The target was a phosphohydrolase.

Target sequence: MKEDLSQFIGLSDSRLFHMRGVAYKSYELARNVFKMEEDKARSLFTMGLMHDFAYAFVENQTEHEHEGGRILELSGFNWAEAVFNHGDPDADNWTDELLILNLADMTTSPDGKPITIGQRLEDIENRYGTDSIQATKARKLNKRIKEELAKRNLIIPNL

Starting minibinder sequence: NLKKALKKFKRKLKLFKKGKVSKKEFSKATKKFIESLMEYVIEKLGDNKDAKKFKEAFALSFK

Folding the sequences together gives this model.
């Protein structure tokens, strides 16, 4: 598959489609599951859209969450902490915004299509191996997401 | 267009870290990048009215 060369280093079209998918899912979760007001839900769309932008800034991909959060914090972005912590099952303070972002990220395919969390985990296991660091982290993240939803008495069908 | 916006954002970050650009100027650069990103991924991949509401509201994510 040929990447668009106008989309340079770190933000391929596939990555951008994923970021868009997470943006729409974050908005949908905020409105329909968390029952947030429209203005807040729209702000979380922007959080989802920006959550992976720092792939364009890092040499080591495992640092994109922290670097993205740091850059956004410097600019006054409200949800910088959620971006900083996304993907980390061991983050201490799971705000509603962090939970939404992690859940949206785990229910959006790498190319931006809606999927179940189970399908996302299966894809990760197939790509990296069941015993991989990536799969282990994803399973821990899924467990933590389910715990945080349960704390809030939130039910998401076909999760 | 998005490639140019990303290059500008990277330059502003570098200058900000050197103390040559204010926090207000860096926040503005971030907002311009977000606008460019939305235009690319929303307009090129869809022409729906929902896309416009998100573009109009991106400032709601800033303090």
């Amino acid at each position: 598959m040929k990447e668009d060369l106008s989309q340079f280093i770190g933000l391929s079209d596939s990555r951008l489609f994923h970021m868009r998918g997470v943006a729409y899912k974050s908005y949908e979760l905020a409105r329909n599951v968390f029952k947030m007001e429209e203005d807040k839900a729209r702000s979380l769309f922007t959080m989802g859209l920006m959550h992976d932008f720092a792939y364009a800034f890092v040499e080591n991909q495992t640092e994109h969450e922290h670097e993205g959060g740091r850059i956004l914090e410097l600019s006054g972005f409200n949800w910088a902490e959620a971006v900083f912590n996304h993907g980390d099952p061991d983050a201490d303070n799971w705000t509603d915004e962090l939970l939404i972002l992690n859940l949206a990220d785990m229910t959006t395919s790498p190319d931006g299509k809606p999927i179940t969390i189970g399908q996302r985990l299966e894809d990760i296991e197939n790509r990296y191996g069941t015993d991989s660091i990536q799969a282990t982290k994803a399973r821990k993240l899924n467990k933590r997401i389910k715990e945080e939803l349960a704390k809030r008495n939130l039910i998401i069908p076909n999760l | 267009n998005l490639k140019k916006a990303l290059k500008k954002f990277k330059r502003k970050l570098k200058l900000f870290k050197k103390g040559k650009v204010s926090k207000k100027e860096f926040s503005k650069a971030t907002k311009k990048f977000i606008e460019s990103l939305m235009e690319y991924v929303i307009e090129k991949l869809g022409d729906n009215k929902d896309a416009k509401k998100f573009k109009e509201a991106f400032a709601l994510s800033f303090k």

All structures and binding outcomes described here were computed, not measured.

## Design 1: I34V and K53E

Predicted binding with I34V and K53E resembled that of the starting design, which remained the current lead. In the binder's second helix, the shorter Val34 kept contact with target Met50 but lost Thr46. In the third helix, Lys53 had bonded to target Tyr27 and Glu38 while lying near the like-charged Arg42. Glu53 traded those bonds for a salt bridge to Arg42, perhaps an even exchange.

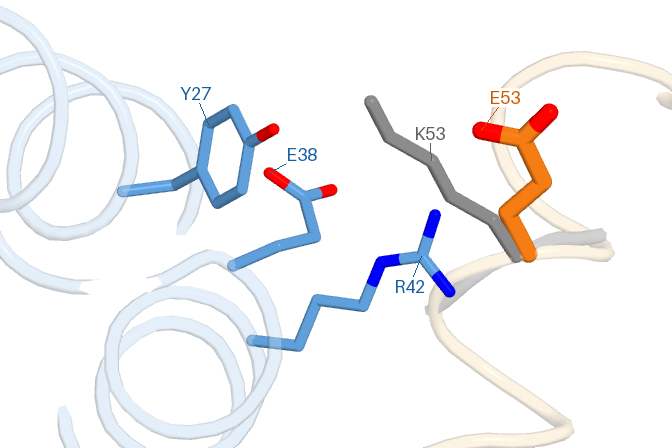
K53E beside target Tyr27, Glu38 and Arg42, with the old side chain gray, the new one orange and target residues blue. Each close-up shows one of several predicted models, with close polar atoms joined by dashes; the description keeps to bonds found in a majority of the models.

## Design 2: F33G and K53L

Together, F33G and K53L greatly hurt predicted binding. Binder Phe33, in the second helix, had rested against target Met50 and Phe53, whereas glycine made no lasting contact. Binder Leu53 still touched target Arg42 but could not bond to Tyr27 or Glu38. Losing the aromatic ring was the likelier cause, since glycine both leaves a cavity and tends to destabilize a helix.

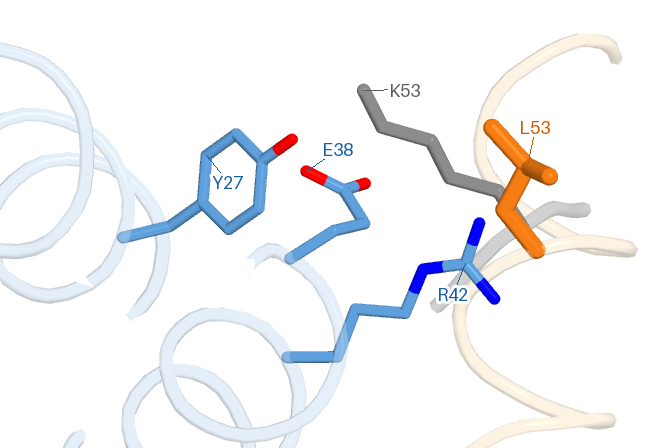
K53L with target Tyr27, Glu38 and Arg42.

## Design 3: K23L and Y40R

Judged against the current lead, the K23L and Y40R variant had a looser predicted hold. Both changes lay in the binder's second helix. Leu23 settled against target Leu74, which lysine had only grazed. Arg40, however, lost the tyrosine's hydrogen bond to target Asp13 and its packing against Leu16, suggesting that a flexible, charged chain was a poor substitute for the ring.

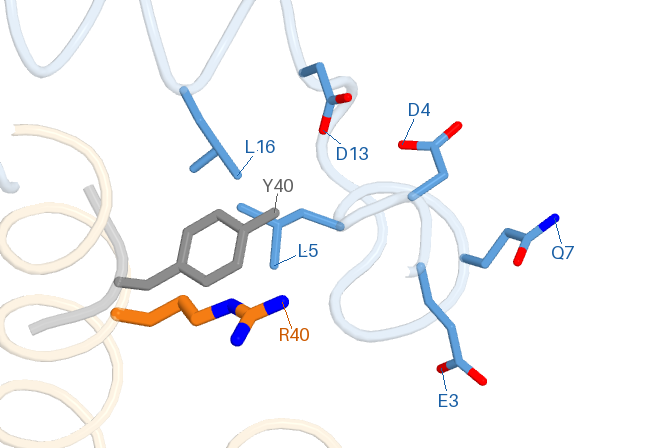
Y40R with nearby target residues, including Leu5, Asp13 and Leu16.

## Design 4: F62L

The F62L variant showed sharply reduced binding in the prediction. In the binder's C-terminal loop, Phe62 had lain against target Ser75 and Phe77, and leucine retained only Phe77. Polar bonds from binder Tyr40 and Lys53 also disappeared. This lone change suggested that hydrophobicity was not enough here, and that the broad, flat ring helped seat the binder.

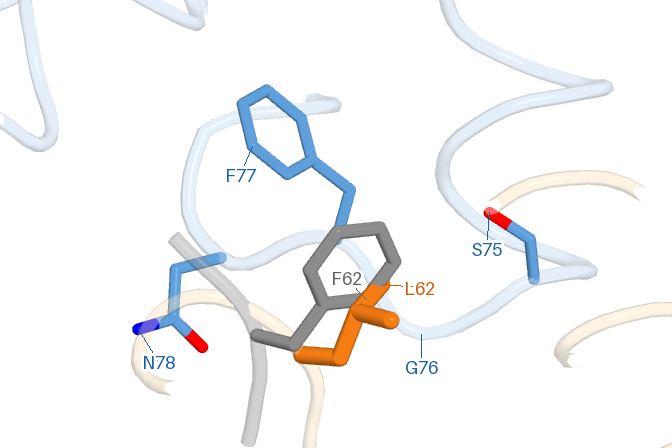
F62L with target Ser75, Gly76, Phe77 and Asn78.

## Design 5: L6F

Adding L6F was predicted to make binding tighter, and this design became the current lead. In the binder's first helix, Leu6 had touched target Phe8, Ala56 and Phe57. Phenylalanine kept Phe8 and Ala56 and reached Ile9 in place of Phe57. Binder Leu37 also gained target Leu11 and Met50, although binder Lys10 lost its hydrogen bond to the target's Ala56 backbone. The larger ring probably filled this nonpolar patch better.

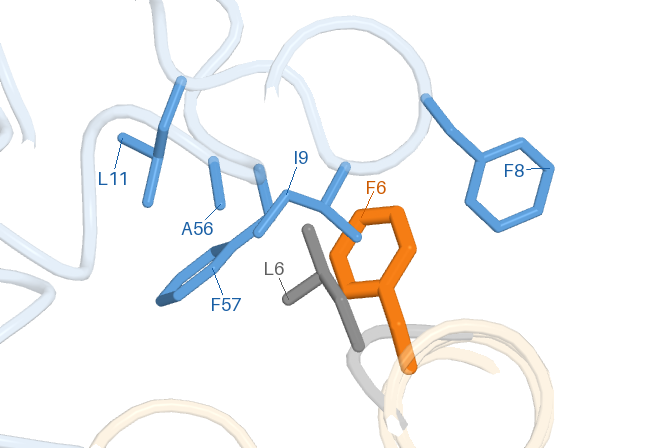
L6F among target Phe8, Ile9, Leu11, Ala56 and Phe57.

## Design 6: S27A and L45F

S27A with L45F brought an increase in predicted binding, and both were carried into the new lead. In the binder's second helix, Ala27 touched target Ser75 as serine had, while Phe45 added target Leu16 to the leucine's contacts with Phe17 and Arg20. Nearby, binder Asp47 gained a salt bridge to that arginine. Wider coverage by the ring and alanine's preference for helices could each have contributed.

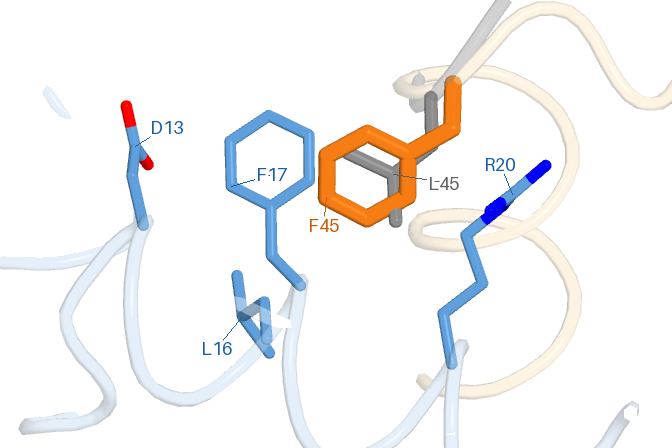
L45F with target Asp13, Leu16, Phe17 and Arg20.

## Design 7: K3I and K32E

Computed binding with K3I and K32E was similar to that of the current lead, so neither was kept. Near the binder's N-terminus, Ile3 met the same target residues as lysine had, Leu5 and Phe8. Binder position 32 made no persistent contact with either charge, consistent with the small effect.

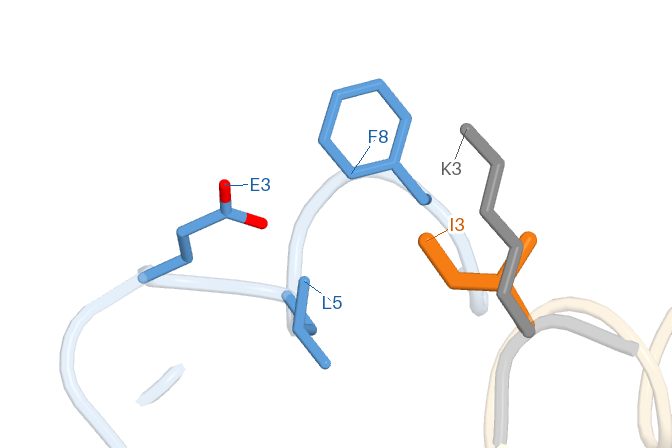
K3I with target Glu3, Leu5 and Phe8.

## Design 8: F16L and K31M

When evaluated together, F16L and K31M hurt predicted binding. Leu16, in the binder's first helix, still reached target Leu74, but offered less surface than phenylalanine. In the second helix, Met31 lost the contact that lysine had made with target Ser75. Either change might have loosened the fit along this end of the target helix.

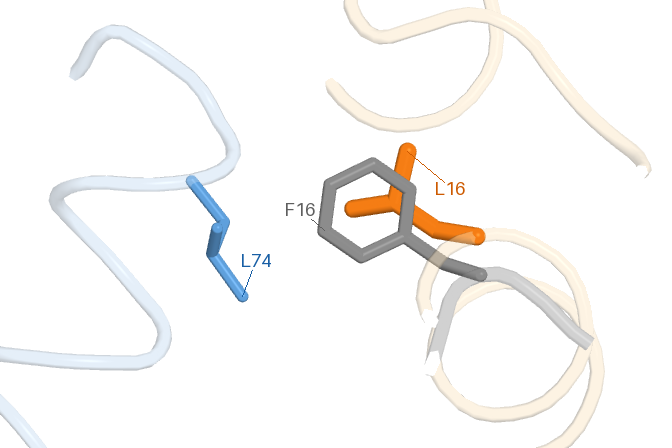
F16L beside target Leu74, with the old binder laid onto the new pose.

## Design 9: I42F and K63R

The I42F and K63R variant had a firmer modelled hold than the current lead and replaced it. In the binder's second helix, Phe42 reached target Phe45, which isoleucine had not been touching consistently. At the binder's C-terminus, Arg63 preserved the backbone hydrogen bond to target Gly76, packed against that residue and added a salt bridge to Glu73. Aromatic packing and charge pairing were both plausible sources of the gain.

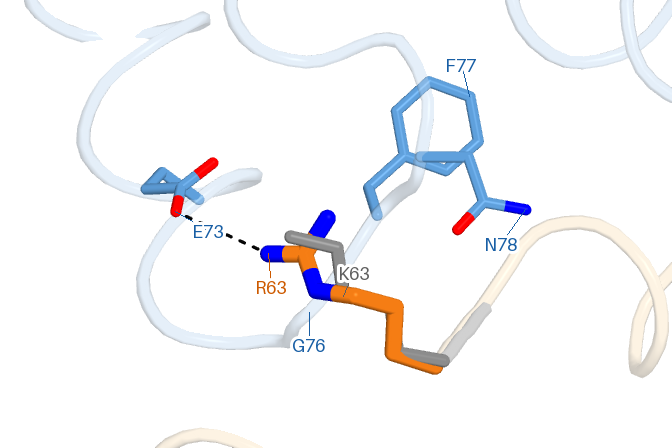
K63R with target Glu73, Gly76, Phe77 and Asn78.

## Design 10: K23Q and I34L

The K23Q and I34L variant showed essentially unchanged predicted binding, and the current lead stood. Binder Gln23 kept the lysine's contact with target Leu74 and added a hydrogen bond to its backbone, without evident benefit. Binder Leu34 covered target Met50 and Phe53 as isoleucine had. Together with the earlier valine, this suggested that position 34 accepted several aliphatic shapes.

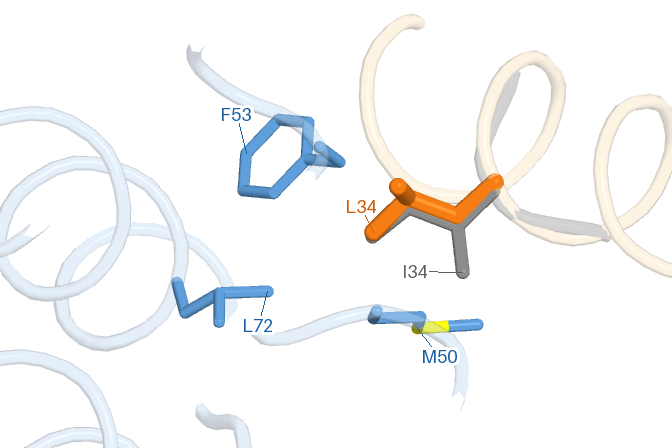
I34L with target Met50, Phe53 and Leu72.

## Design 11: E35S and D50Y

Adding E35S and D50Y was expected to make little difference to binding, and neither was retained. Binder position 35 stayed clear of the target. In the third helix, Asp50 had hydrogen-bonded to target Tyr24, which the bulkier Tyr50 only brushed. Binder Asp47 picked up a hydrogen bond to Tyr24, possibly compensating.

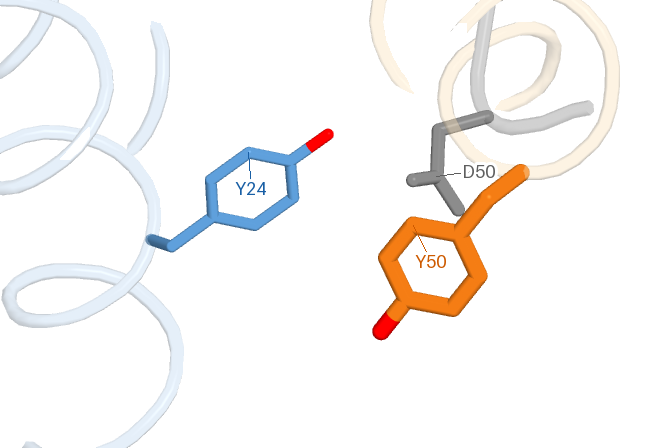
D50Y beside target Tyr24.

## Design 12: K10M and K53M

For K10M with K53M, the computed change in binding was negligible, leaving the current lead in place. Binder Met10 reached target Phe57, where lysine had lacked a stable contact, but binder Phe6 lost target Ala56. Binder Met53 stayed against target Arg42 without the like-charge pairing. Removing that possible repulsion brought no net gain in this combination.

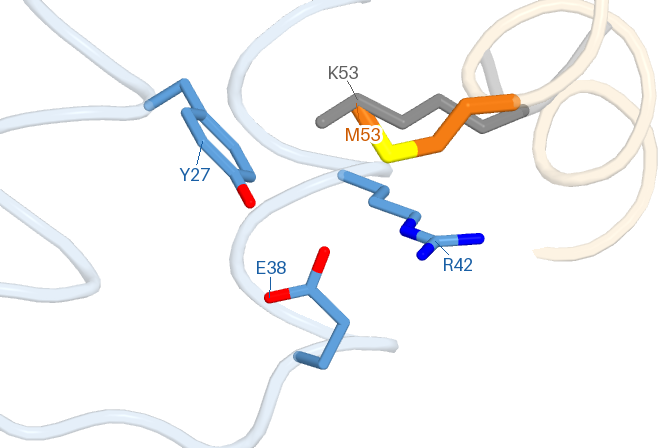
K53M with target Tyr27, Glu38 and Arg42.

## Design 13: D47E and D50N

Predicted binding with D47E and D50N trailed far behind that of the current lead. In the binder's third helix, Glu47 kept the salt bridge to target Arg20 and gained a hydrogen bond to Tyr24, though it no longer packed against Arg20. Asn50 kept its hydrogen bond to Tyr24 but lost the packing there. Farther off, binder Phe6 lost target Phe8. These modest shifts did not readily explain so large a drop.

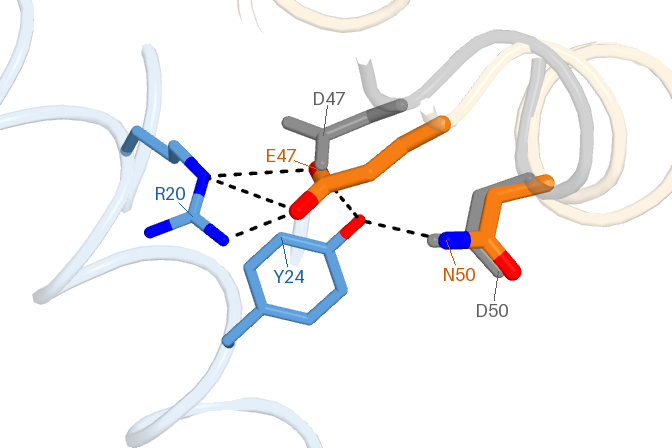
D47E and D50N with target Arg20 and Tyr24.

## Design 14: F9Y and A57R

The combination of F9Y and A57R hurt binding in the model. Tyr9, in the binder's first helix, kept the contacts with target Phe57 and Ile71 but brought a hydroxyl into nonpolar surroundings. In the third helix, Arg57 gained a salt bridge to target Asp39 while placing positive charge beside Arg42, where alanine had simply packed. Either the hydroxyl or the repulsion could have been costly.

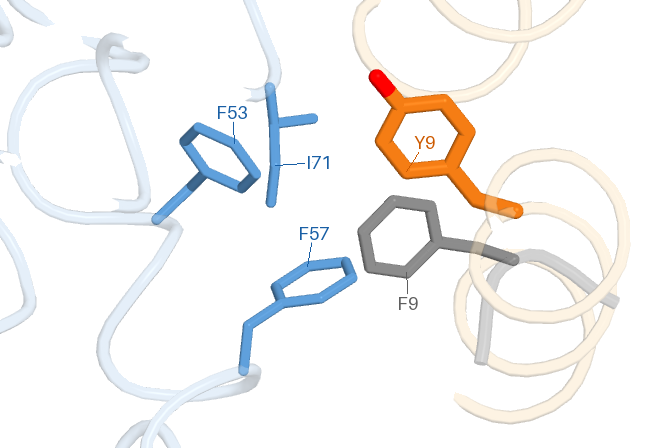
F9Y with target Phe53, Phe57 and Ile71.

## Design 15: F26K and L37G

Compared with the current lead, the F26K and L37G variant had a much looser predicted hold. Binder Phe26 had covered target Ile71 and Leu74, whereas lysine scarcely reached Leu74. Binder Gly37 lost the leucine's contacts with target Leu11 and Met50. Stripping nonpolar surface from these separate parts of the second helix probably accounted for the decline.

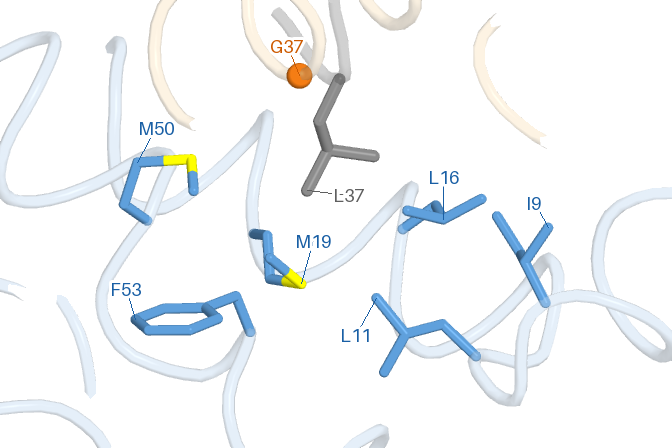
L37G with surrounding target residues, including Leu11, Met50 and Phe53.

## Design 16: Y40N and F45H

The Y40N and F45H variant showed greatly reduced predicted binding. Binder Tyr40 had packed against target Leu5 and Leu16 and hydrogen-bonded to the Leu5 backbone, and asparagine retained none of this. Binder His45 kept target Arg20 but lost Leu16 and Phe17. Smaller, more polar side chains seemed ill suited to the hydrophobic surface around Leu16.

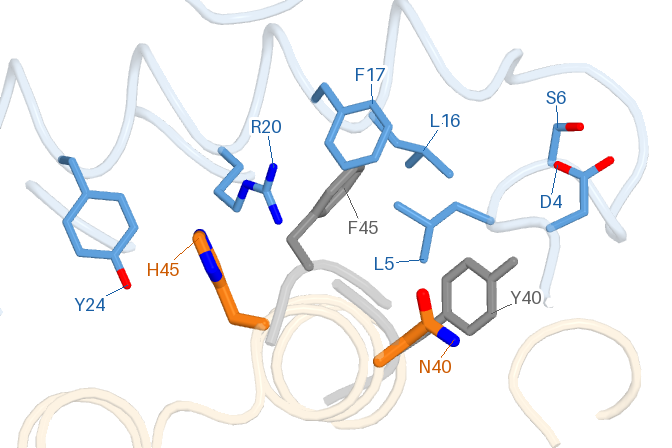
Y40N and F45H with nearby target residues, including Leu5, Leu16, Phe17 and Arg20.

## Design 17: S36A

Adding S36A was predicted to leave binding about the same, and it was not adopted. Neither serine nor alanine at this position in the binder's second helix made lasting contact with the target. Any extra helix stability from alanine did not show in the outcome.

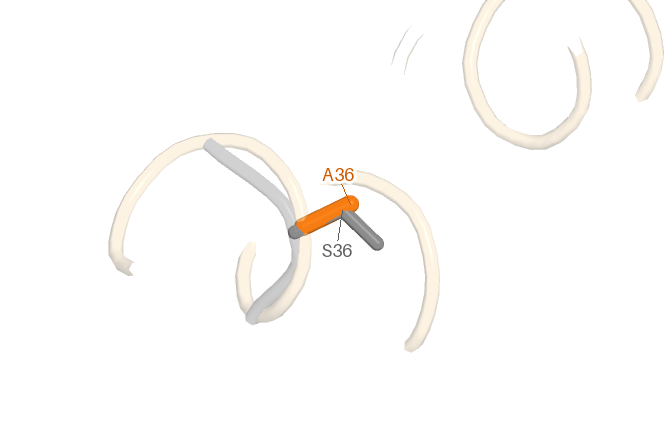
S36A, with no target residue close enough to be drawn.

## Design 18: I34W and F54E

I34W with F54E produced a large decrease in computed binding. Binder Trp34 extended beyond target Met50 and Phe53 to Thr46, Leu72 and Phe77. In the third helix, Glu54 lost the phenylalanine's contact with target Tyr27, stayed against Arg42 and Phe45, and formed polar bonds to Arg42 and Thr46. More contacts did not mean a better design: tryptophan may have crowded the interface, or burying glutamate's charge may have cost more than its bonds returned.

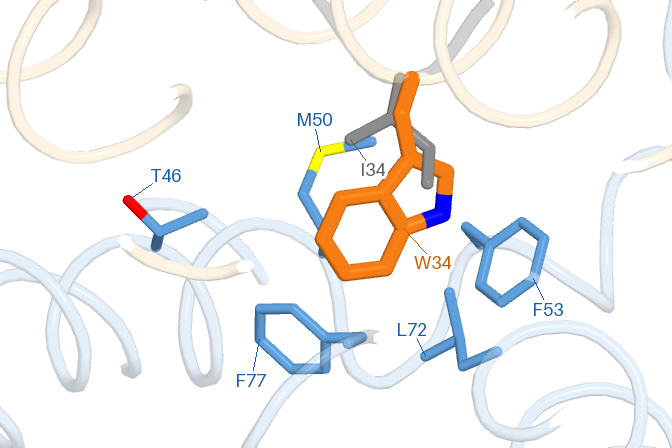
I34W among target Thr46, Met50, Phe53, Leu72 and Phe77.

## Design 19: F9P and K53R

Modelled binding with F9P and K53R fell short of that of the current lead. Binder Pro9 kept target Phe57 but lost Ile71. Binder Arg53 bonded to target Tyr27, Glu38 and the backbone of Arg42, while remaining near that arginine's positive charge. Proline lacks the amide hydrogen needed within a helix, so distortion of the first helix may have outweighed the new bonds.

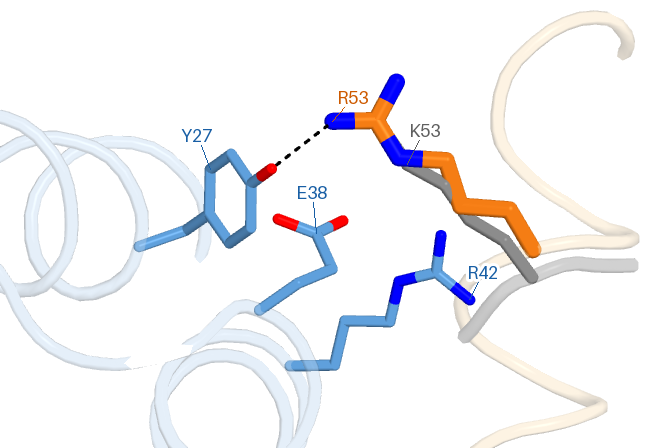
K53R with target Tyr27, Glu38 and Arg42.

## What the predictions favored

Design 9 was the best overall, carrying L6F, S27A, L45F, I42F and K63R. Its predicted binding was far better than that of the starting design, and its interface was modelled with confidence.

Final sequence: NLKKAFKKFKRKLKLFKKGKVSKKEFAKATKKFIESLMEYVFEKFGDNKDAKKFKEAFALSFR

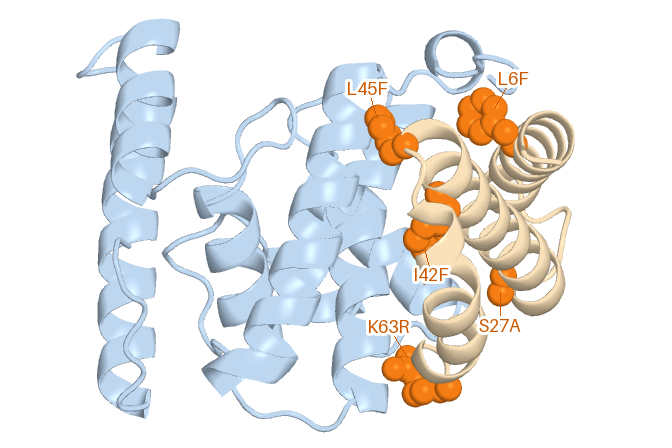
The whole final complex, with the target pale blue, the binder pale orange and side chains that differ from the start as orange spheres.

The predictions favored broad nonpolar coverage, especially by aromatic rings. The clearest evidence came from single changes: phenylalanine outperformed leucine at binder position 6, against target Phe8, Ile9 and Ala56, and at position 62, against the target's Ser75 to Phe77 stretch.

Paired changes gave less certain support to the other anchors. Binder Phe9, Phe16 and Phe26 covered target Phe57, Ile71 and Leu74. Binder Phe33, Leu37 and a medium-sized aliphatic residue at 34 covered target Met50 and Phe53. Binder Tyr40 and Phe45 suited the surface around target Leu16, while binder Phe42 and Phe54 met target Phe45.

Around these patches, the favored design paired binder Asp47 with target Arg20 and binder Arg63 with target Glu73. Binder positions 3, 10, 23, 32, 35, 36 and 53 appeared more tolerant, and extra polar bonds did not reliably help. The predictions argued against glycine or proline at helical anchors, small or charged replacements for interface rings, and, more tentatively, tryptophan at 34, arginine at 57 and the combination of Glu47 with Asn50.